The target is a lipocalin-like protein from Burkholderiales.

Target sequence: MTKLSRQVPGLTALSIFVAIGMQPLASCAASLRDQIVGRWEPVSQYVDQNGKRLEPFGAQPKGSVVYDASGHFVSVLQRGTLPRFASNNRATGSAEENKAIVQGSIAYFGTYTIDEHQRKLSMHFDGSTYPNWDGTDQVRPIELSGDELHIVVPAASIGGGVGHLFLRRAKDGFGK

Starting minibinder sequence: MTAYEKYKKKLKKFLKKKGYKIKEDEKIVFSVFHAKLVHLGYDEDDEEEIQEFFEKIEKSDFFKSFVE

In silico complex, binder last:
């Protein structure tokens, strides 16, 4: 009984999954699609306007960028500091507070795919706090090397410049 | 001439000399390679470091994804 229990279906299931997984050779080497899955944190972000660097989220951006295994993305990016609402009520911010928070933050979510050959991230935006992206599609060139991910935004939400987002894979203690 | 304008001129010369053509919008490619140059710590004001950067990335999948 103990010996049969230790030869548990997991080994048999692994044989089946190996046969299914042999169609793409990526099972032996991590594909870009596999490598991008996880949570990423910003290192730097800027918009390039013909050689001029604009940093809408400052020198120390904050946020979380997630690509899940099922093809969904969620991204939140903001300035390292934002003004607090003096009223302690987000419905009654001053014009200055509202402007600073809107200009200093962006969040969006939707579905994605990876073009392994051309090294591009295709995104469909289901929603965004920059609503001009809602329901649109973007193709973003990417480079992933180890724990570093560079995402290029060909048409940034600010001024039509080229966006650059440099991310590092999060060192999550959650579930380790 | 700004450092960025010098960089663009040198990149155009490198691509022409090597026979590469840009696949994408030139504005995007110039921006992407410059961002990588700065991110890797190369001095954008030093023409020899810029050339070293181009030669380093030339064999990479990164570079090949933007040129043909």
């Amino acid at each position: 009984m103990t010996k049969l229990s230790r030869q548990v279906p997991g080994l048999t299931a692994l044989s089946i999954f190996v046969a299914i997984g042999m169609q793409p050779l990526a099972s032996c080497a991590a594909s870009l699609r596999d490598q991008i899955v996880g949570r990423w944190e910003p290192v730097s972000q800027y918009v390039d306007q013909n050689g001029k660097r604009l940093e809408p989220f400052g020198a120390q951006p904050k946020g979380s960028v997630v690509y899940d295994a099922s093809g969904h993305f969620v991204s939140v990016l903001q300035r390292g500091t934002l003004p607090r609402f003096a009223s302690n009520n987000r419905a009654t911010g001053s014009a200055e507070e509202n402007k600073a928070i809107v200009q200093g933050s962006i969040a969006y979510f939707g579905t994605y795919t990876i073009d392994e050959h051309q090294r591009k991230l295709s995104m469909h935006f289901d929603g965004s706090t920059y609503p001009n992206w809602d329901g649109t599609d973007q193709v973003r060139p990417i480079e992933l090397s180890g724990d570093e991910l560079h995402i290029v935004v060909p048409a940034a939400s600010i001024g039509g410049g080229v966006g650059h987002l440099f991310l590092r894979r999060a060192k999550d203690g959650f579930g380790k | 001439m700004t450092a960025y304008e010098k960089y663009k001129k040198k990149l155009k010369k490198f691509l022409k000399k090597k026979g590469y053509k840009i696949k994408e919008d030139e504005k995007i490619v110039f921006s992407v390679f410059h961002a990588k140059l700065v991110h890797l710590g190369y001095d954008e004001d030093d023409e020899e470091e810029i050339q070293e950067f181009f030669e380093k990335i030339e064999k990479s999948d990164f570079f090949k994804s933007f040129v043909e």

Every structure and outcome here is a computational prediction, and none comes from an assay.

## Step 1: Ser60Arg

Problem: Binder Ser60 sits in a loop and has no steady contact with the target. How does Ser60Arg affect the predicted favourability of binding?

Solution: It goes up. Arg60 forms a salt bridge with target Glu143, and binder Lys36 now packs against and hydrogen-bonds to target His150. The long, positive side chain probably reaches an acid that serine could not. This design becomes the running best.

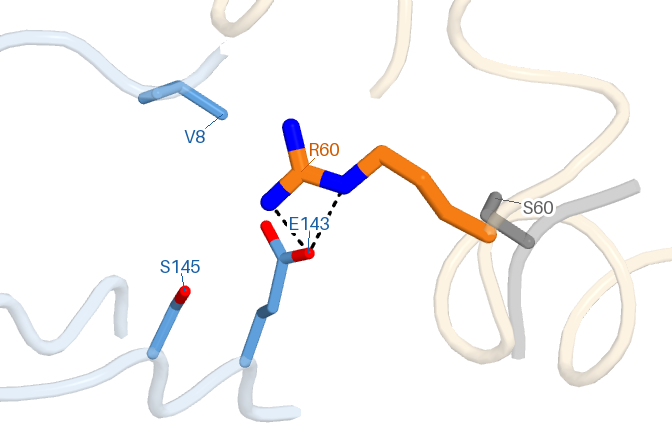
Ser60Arg near target Glu143, with the old side chain in gray, the new one in orange and target residues in blue. In every panel, a dashed line is a polar contact in that particular model; the text goes by what most predictions agree on, which may be fewer bonds.

## Step 2: Ser31Glu

Problem: In the binder's helix 2, Ser31 hydrogen-bonds to target Asp48 and His164 and rests against Val162. What impact would you predict for Ser31Glu?

Solution: A strongly negative one. Glu31 finds the backbone of target Asn50, but it loses serine's hydrogen bonds and puts a negative charge beside Asp48. Binder Ile28 also leaves target Pro154. Charge repulsion and extra bulk are the likely causes, and the edit is dropped.

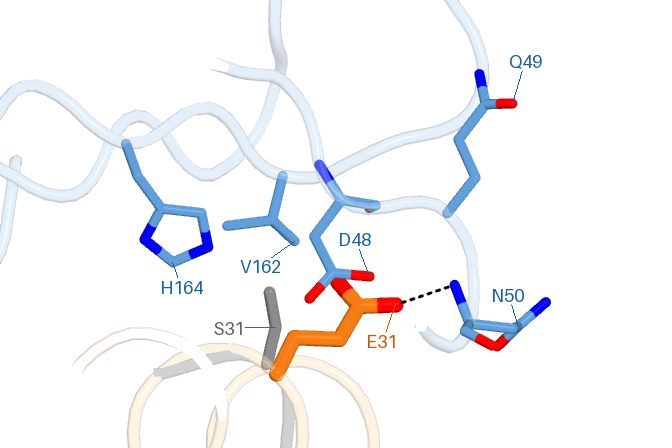
Ser31Glu with target Asp48, Asn50, Val162 and His164.

## Step 3: Asp61Ala

Problem: Binder Asp61, in helix 4, only grazes target Arg119. Would you expect Asp61Ala to destabilise the complex?

Solution: No, predicted stability stays about the same. Ala61 grazes Arg119 too, so the acid was probably contributing little. The running best keeps Asp61.

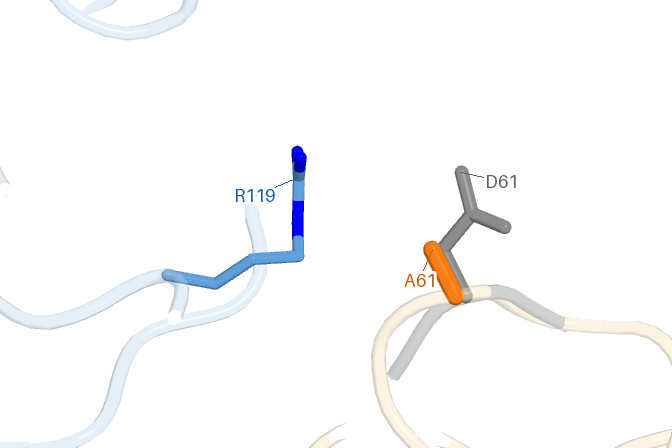
Asp61Ala beside target Arg119.

## Step 4: Ala35Ser

Problem: Binder Ala35, in helix 2, lies against target His164 and Phe166. Does Ala35Ser impair predicted binding?

Solution: Yes, modelled binding is impaired. Ser35 hydrogen-bonds to His164 but loses Phe166, and the backbone hydrogen bond between binder Ser31 and target His164 disappears. The new bond apparently fails to repay the disruption of a snug fit against aromatic rings. Ala35 stays.

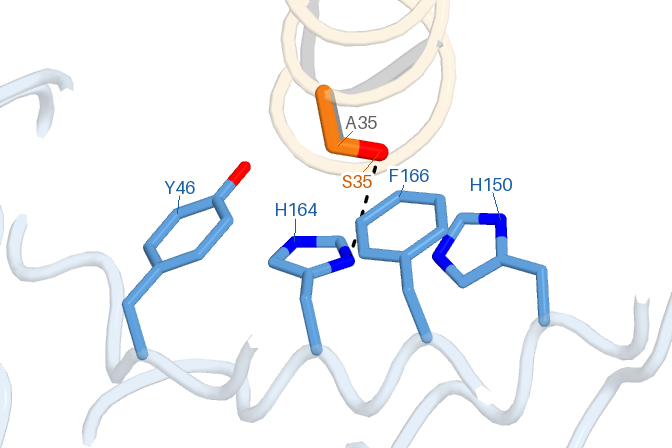
Ala35Ser with target His164 and Phe166, the old binder laid onto the new pose.

## Step 5: Phe62Trp

Problem: Binder Phe62, in helix 4, packs against target Ile142 and Glu143. Does Phe62Trp reduce predicted affinity?

Solution: No, it seems steady. Trp62 keeps the contact with Glu143 but not Ile142. The site appears to accept a larger ring without rewarding it, so Phe62 remains.

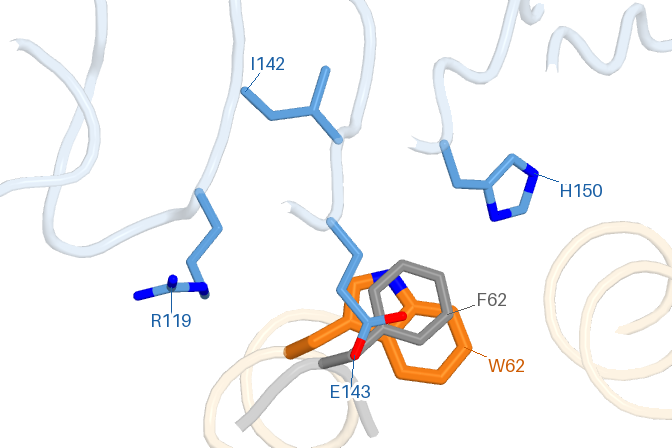
Phe62Trp near target Ile142 and Glu143.

## Step 6: Lys27Arg

Problem: Lys27, in the binder's helix 2, just brushes target Gly160 and Val162 in the running best. What does Lys27Arg do to the computed favourability of binding?

Solution: It is essentially unaffected. Arg27 also skims target Pro154 and Gly161, but all its contacts are faint, probably too faint to matter. The edit is not kept.

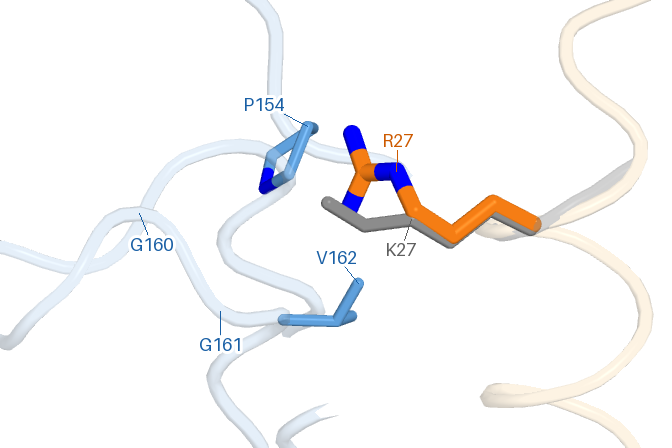
Lys27Arg with target Pro154, Gly160, Gly161 and Val162.

## Step 7: Lys27Gln

Problem: Lys27Gln removes the charge from that same binder lysine beside target Gly160 and Val162. How would you describe its predicted impact?

Solution: Negligible, most likely. Gln27 has no lasting target contact, while binder Lys8 gains a hydrogen bond to target Asn50. The positive charge seems dispensable, but the running best is unchanged.

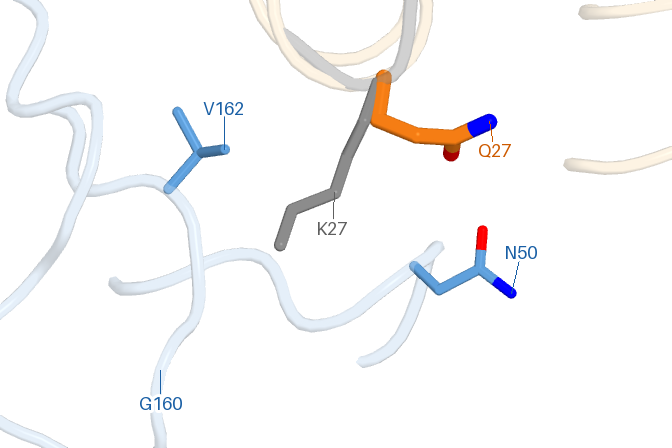
Lys27Gln with target Asn50, Gly160 and Val162.

## Step 8: Ile28Met

Problem: Binder Ile28, in helix 2, rests on target Pro154. Would you expect Ile28Met to destabilise the complex?

Solution: No, computed stability holds level. The flexible Met28 keeps Pro154 and also reaches target Pro141, Val152 and Val162. The wider contact brings no clear gain, perhaps because ordering a flexible chain has a cost. Ile28 is retained.

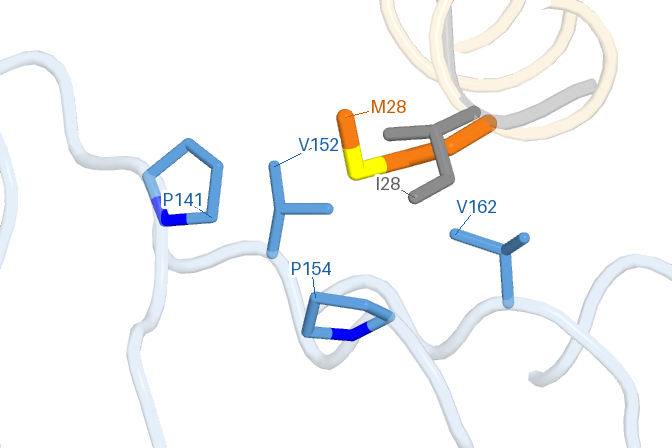
Ile28Met among target Pro141, Val152, Pro154 and Val162.

## Step 9: Glu24Lys

Problem: Glu24, in a binder loop, forms a salt bridge with target Lys120. Does Glu24Lys impair modelled binding?

Solution: No, predicted binding is left intact, even though the salt bridge gives way to neighbouring positive charges. Flexible side chains on a loop may be well screened by water, softening both attraction and repulsion. Glu24 stays.

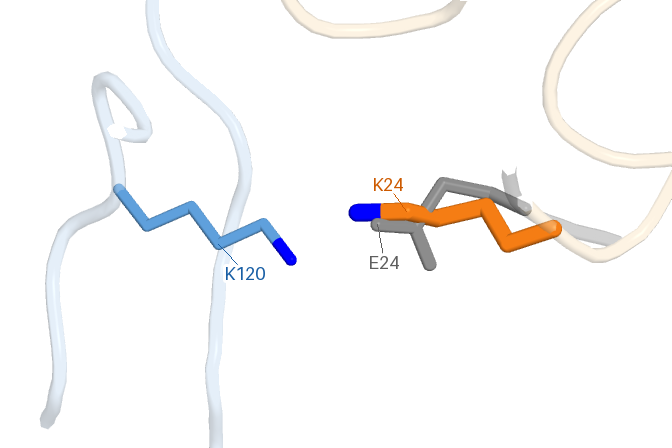
Glu24Lys beside target Lys120.

## Step 10: Lys56His

Problem: Binder Lys56, in helix 3, makes no consistent contact with the target. Does Lys56His lower predicted affinity?

Solution: No, it appears unchanged. His56 makes no steady contact either, so the position probably lies outside the working interface. The edit is set aside.

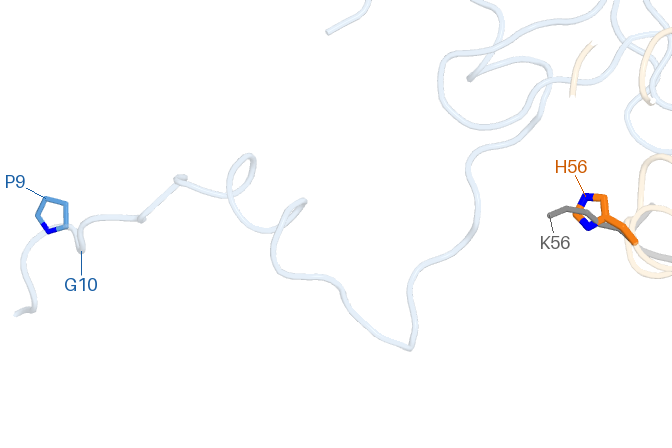
Lys56His with target Pro9 and Gly10.

## Step 11: Lys27Glu

Problem: Binder Lys27 lightly touches target Gly160 and Val162, and Lys27Glu reverses its charge. How is the predicted favourability of binding affected?

Solution: It barely moves. Glu27 only grazes target Asn50, to which binder Lys8 again hydrogen-bonds. With no charged partner in contact, the sign of the charge probably matters little. Lys27 remains.

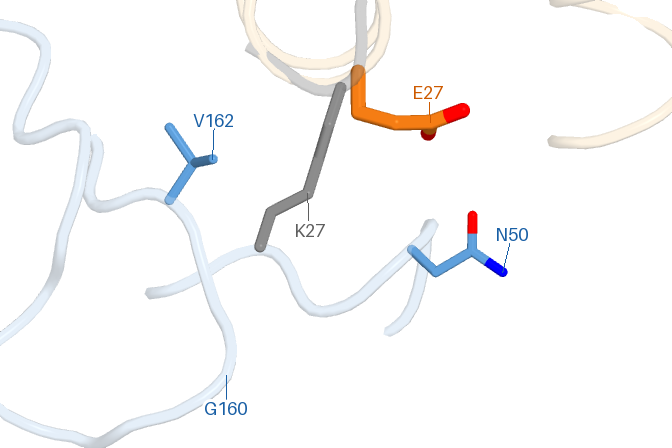
Lys27Glu near target Asn50, Gly160 and Val162.

## Step 12: Lys27Asp

Problem: Lys27Asp puts a shorter acid where the binder's lysine skims target Gly160 and Val162. What impact on binding would you predict?

Solution: Next to none. Asp27 has no steady target contact, and the bond from binder Lys8 to target Asn50 reappears. Positive, neutral and negative residues all fare alike, suggesting a peripheral position. The edit is not carried forward.

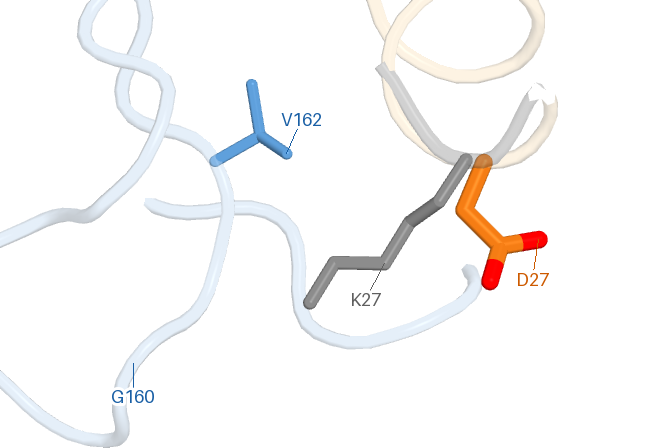
Lys27Asp with target Gly160 and Val162.

## Step 13: Phe62Met

Problem: Phe62Met replaces the binder ring that lies against target Ile142 and Glu143 with a flexible nonpolar chain. Would you expect it to destabilise the complex?

Solution: No, modelled stability is much the same. Met62 packs against Glu143 alone, and binder Asp61 gains a salt bridge with target Arg119. An aromatic ring seems optional here, though Phe62 stays in the running best.

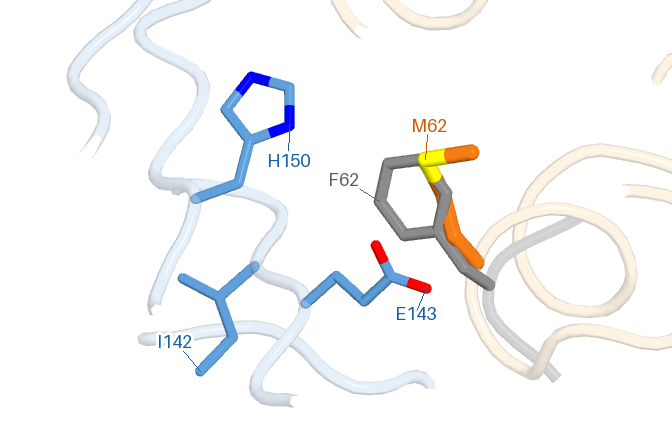
Phe62Met beside target Ile142 and Glu143.

## Step 14: Phe62Ile

Problem: Phe62Ile sets a branched binder side chain where phenylalanine meets target Ile142 and Glu143. Does it impair predicted binding?

Solution: No, binding holds up in the prediction. Like methionine, Ile62 keeps only Glu143, and binder Asp61 pairs with target Arg119. Nonpolar side chains of quite different shapes appear to serve equally well. Phe62 is retained.

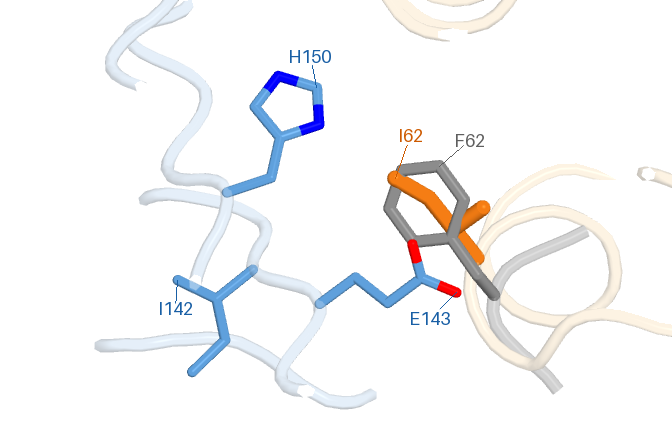
Phe62Ile with target Ile142, Glu143 and His150.

## Step 15: Ala35Phe

Problem: Ala35Phe adds a ring where the binder's alanine meets target His164 and Phe166. Does it reduce predicted affinity?

Solution: Yes, it seems to decrease. Phe35 keeps those neighbours and adds target Tyr46 and His150, while binder Lys8 bonds to target Asn50. Yet, as with serine here, the backbone hydrogen bond between binder Ser31 and target His164 is lost. Anything larger than alanine may nudge helix 2 out of place. The edit is discarded.

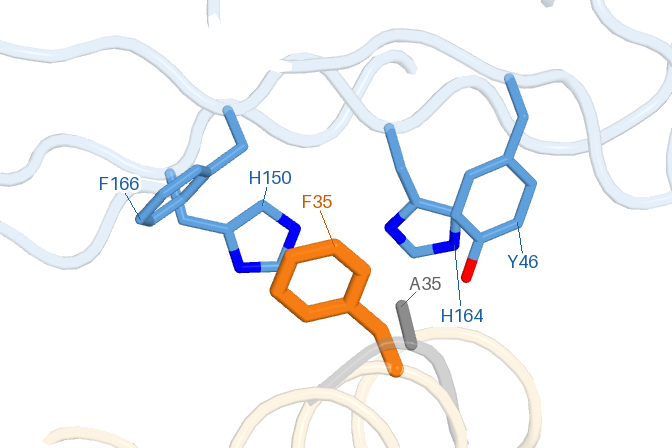
Ala35Phe among target Tyr46, His150, His164 and Phe166.

## Step 16: Val38Asn

Problem: Binder Val38, in helix 2, makes only glancing contact with target Arg53. How does Val38Asn affect the computed favourability of binding?

Solution: It goes up. Asn38 has no steady target contact, but binder Phe62 now also packs against target Pro141. The helices may settle a little differently, though the contacts do not really explain the gain. This design becomes the running best, carrying Ser60Arg + Val38Asn.

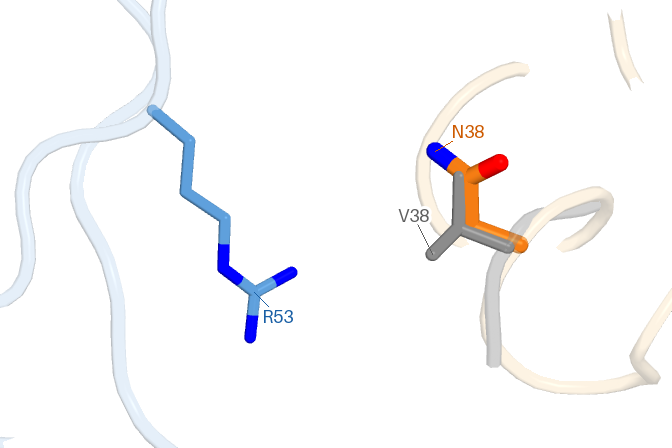
Val38Asn near target Arg53.

## Step 17: Val32Met

Problem: Binder Val32, in helix 2, sits against target Val152. How would you describe the predicted impact of Val32Met?

Solution: Negative, most likely. Met32 still touches Val152, and binder Ile28 and Ala35 pick up target Val162 and Tyr46, respectively. However, binder Phe62 loses target Pro141 and Ile142. The longer chain may crowd the site and shift the packing around it. Val32 stays.

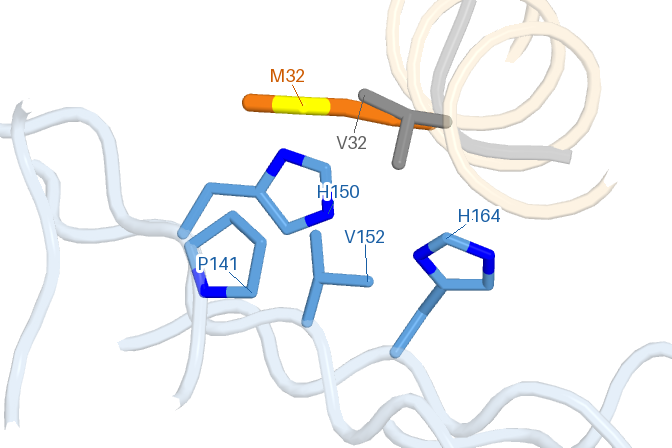
Val32Met with target Pro141, His150, Val152 and His164.

## Step 18: Phe62Asn

Problem: In the running best, binder Phe62 covers target Pro141, Ile142 and Glu143. Would you expect Phe62Asn to destabilise the complex?

Solution: Yes, the complex is predicted to be less stable. Asn62 touches target Arg119 and Glu143 but leaves Pro141 and Ile142, while binder Ser65 hydrogen-bonds to the backbone of target Gln118. Tryptophan, methionine and isoleucine were tolerated on the earlier running best, so the likely problem is the loss of nonpolar bulk. The edit is dropped.

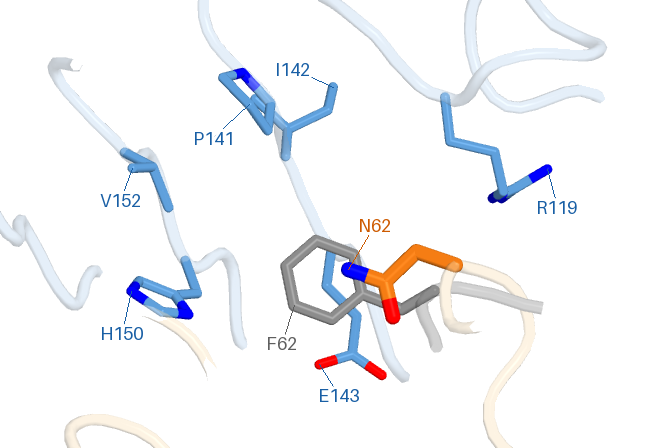
Phe62Asn near target Arg119, Pro141, Ile142 and Glu143.

## What the predictions favour

The best design overall is Ser60Arg + Val38Asn. It is predicted to bind far better than the starting design, and its interface is modelled with confidence.

Final sequence: MTAYEKYKKKLKKFLKKKGYKIKEDEKIVFSVFHAKLNHLGYDEDDEEEIQEFFEKIEKRDFFKSFVE

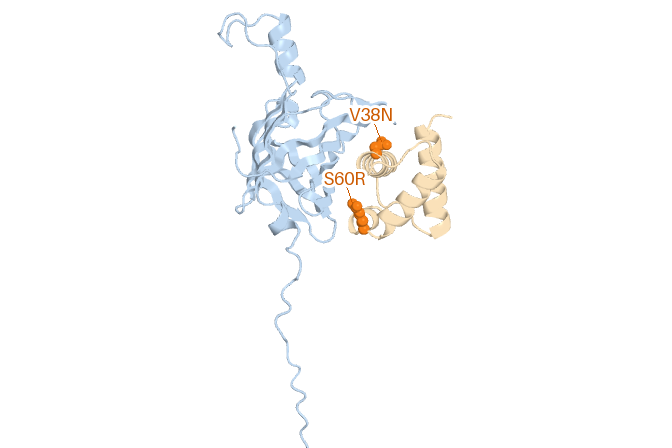
The final complex, with the target in pale blue, the binder in pale orange and the side chains changed from the start as orange spheres.

The predictions favour a closely fitted helix 2 lying across the target's strands. Binder position 31 suits a small hydrogen-bonding residue, serine, facing target Asp48 and His164. Position 35 suits alanine against target His164 and Phe166, and position 32 a compact valine against target Val152. Position 28 accepts isoleucine or methionine over target Pro154.

Around target Glu143, the models favour positive charge, supplied by binder Lys36 and Arg60, alongside a sizeable nonpolar residue at binder position 62. Asparagine is preferred to valine at position 38, for reasons that remain unclear. Binder Tyr4, His39, Ser65 and Phe66 also meet the target but were never varied, while positions 24, 27, 56 and 61 tolerate the edits tried.

The predictions argue against an acid facing target Asp48, larger side chains at binder positions 32 and 35, and a small polar residue at 62. On this target, preserving the close fit of helix 2 appears to matter more than adding contacts.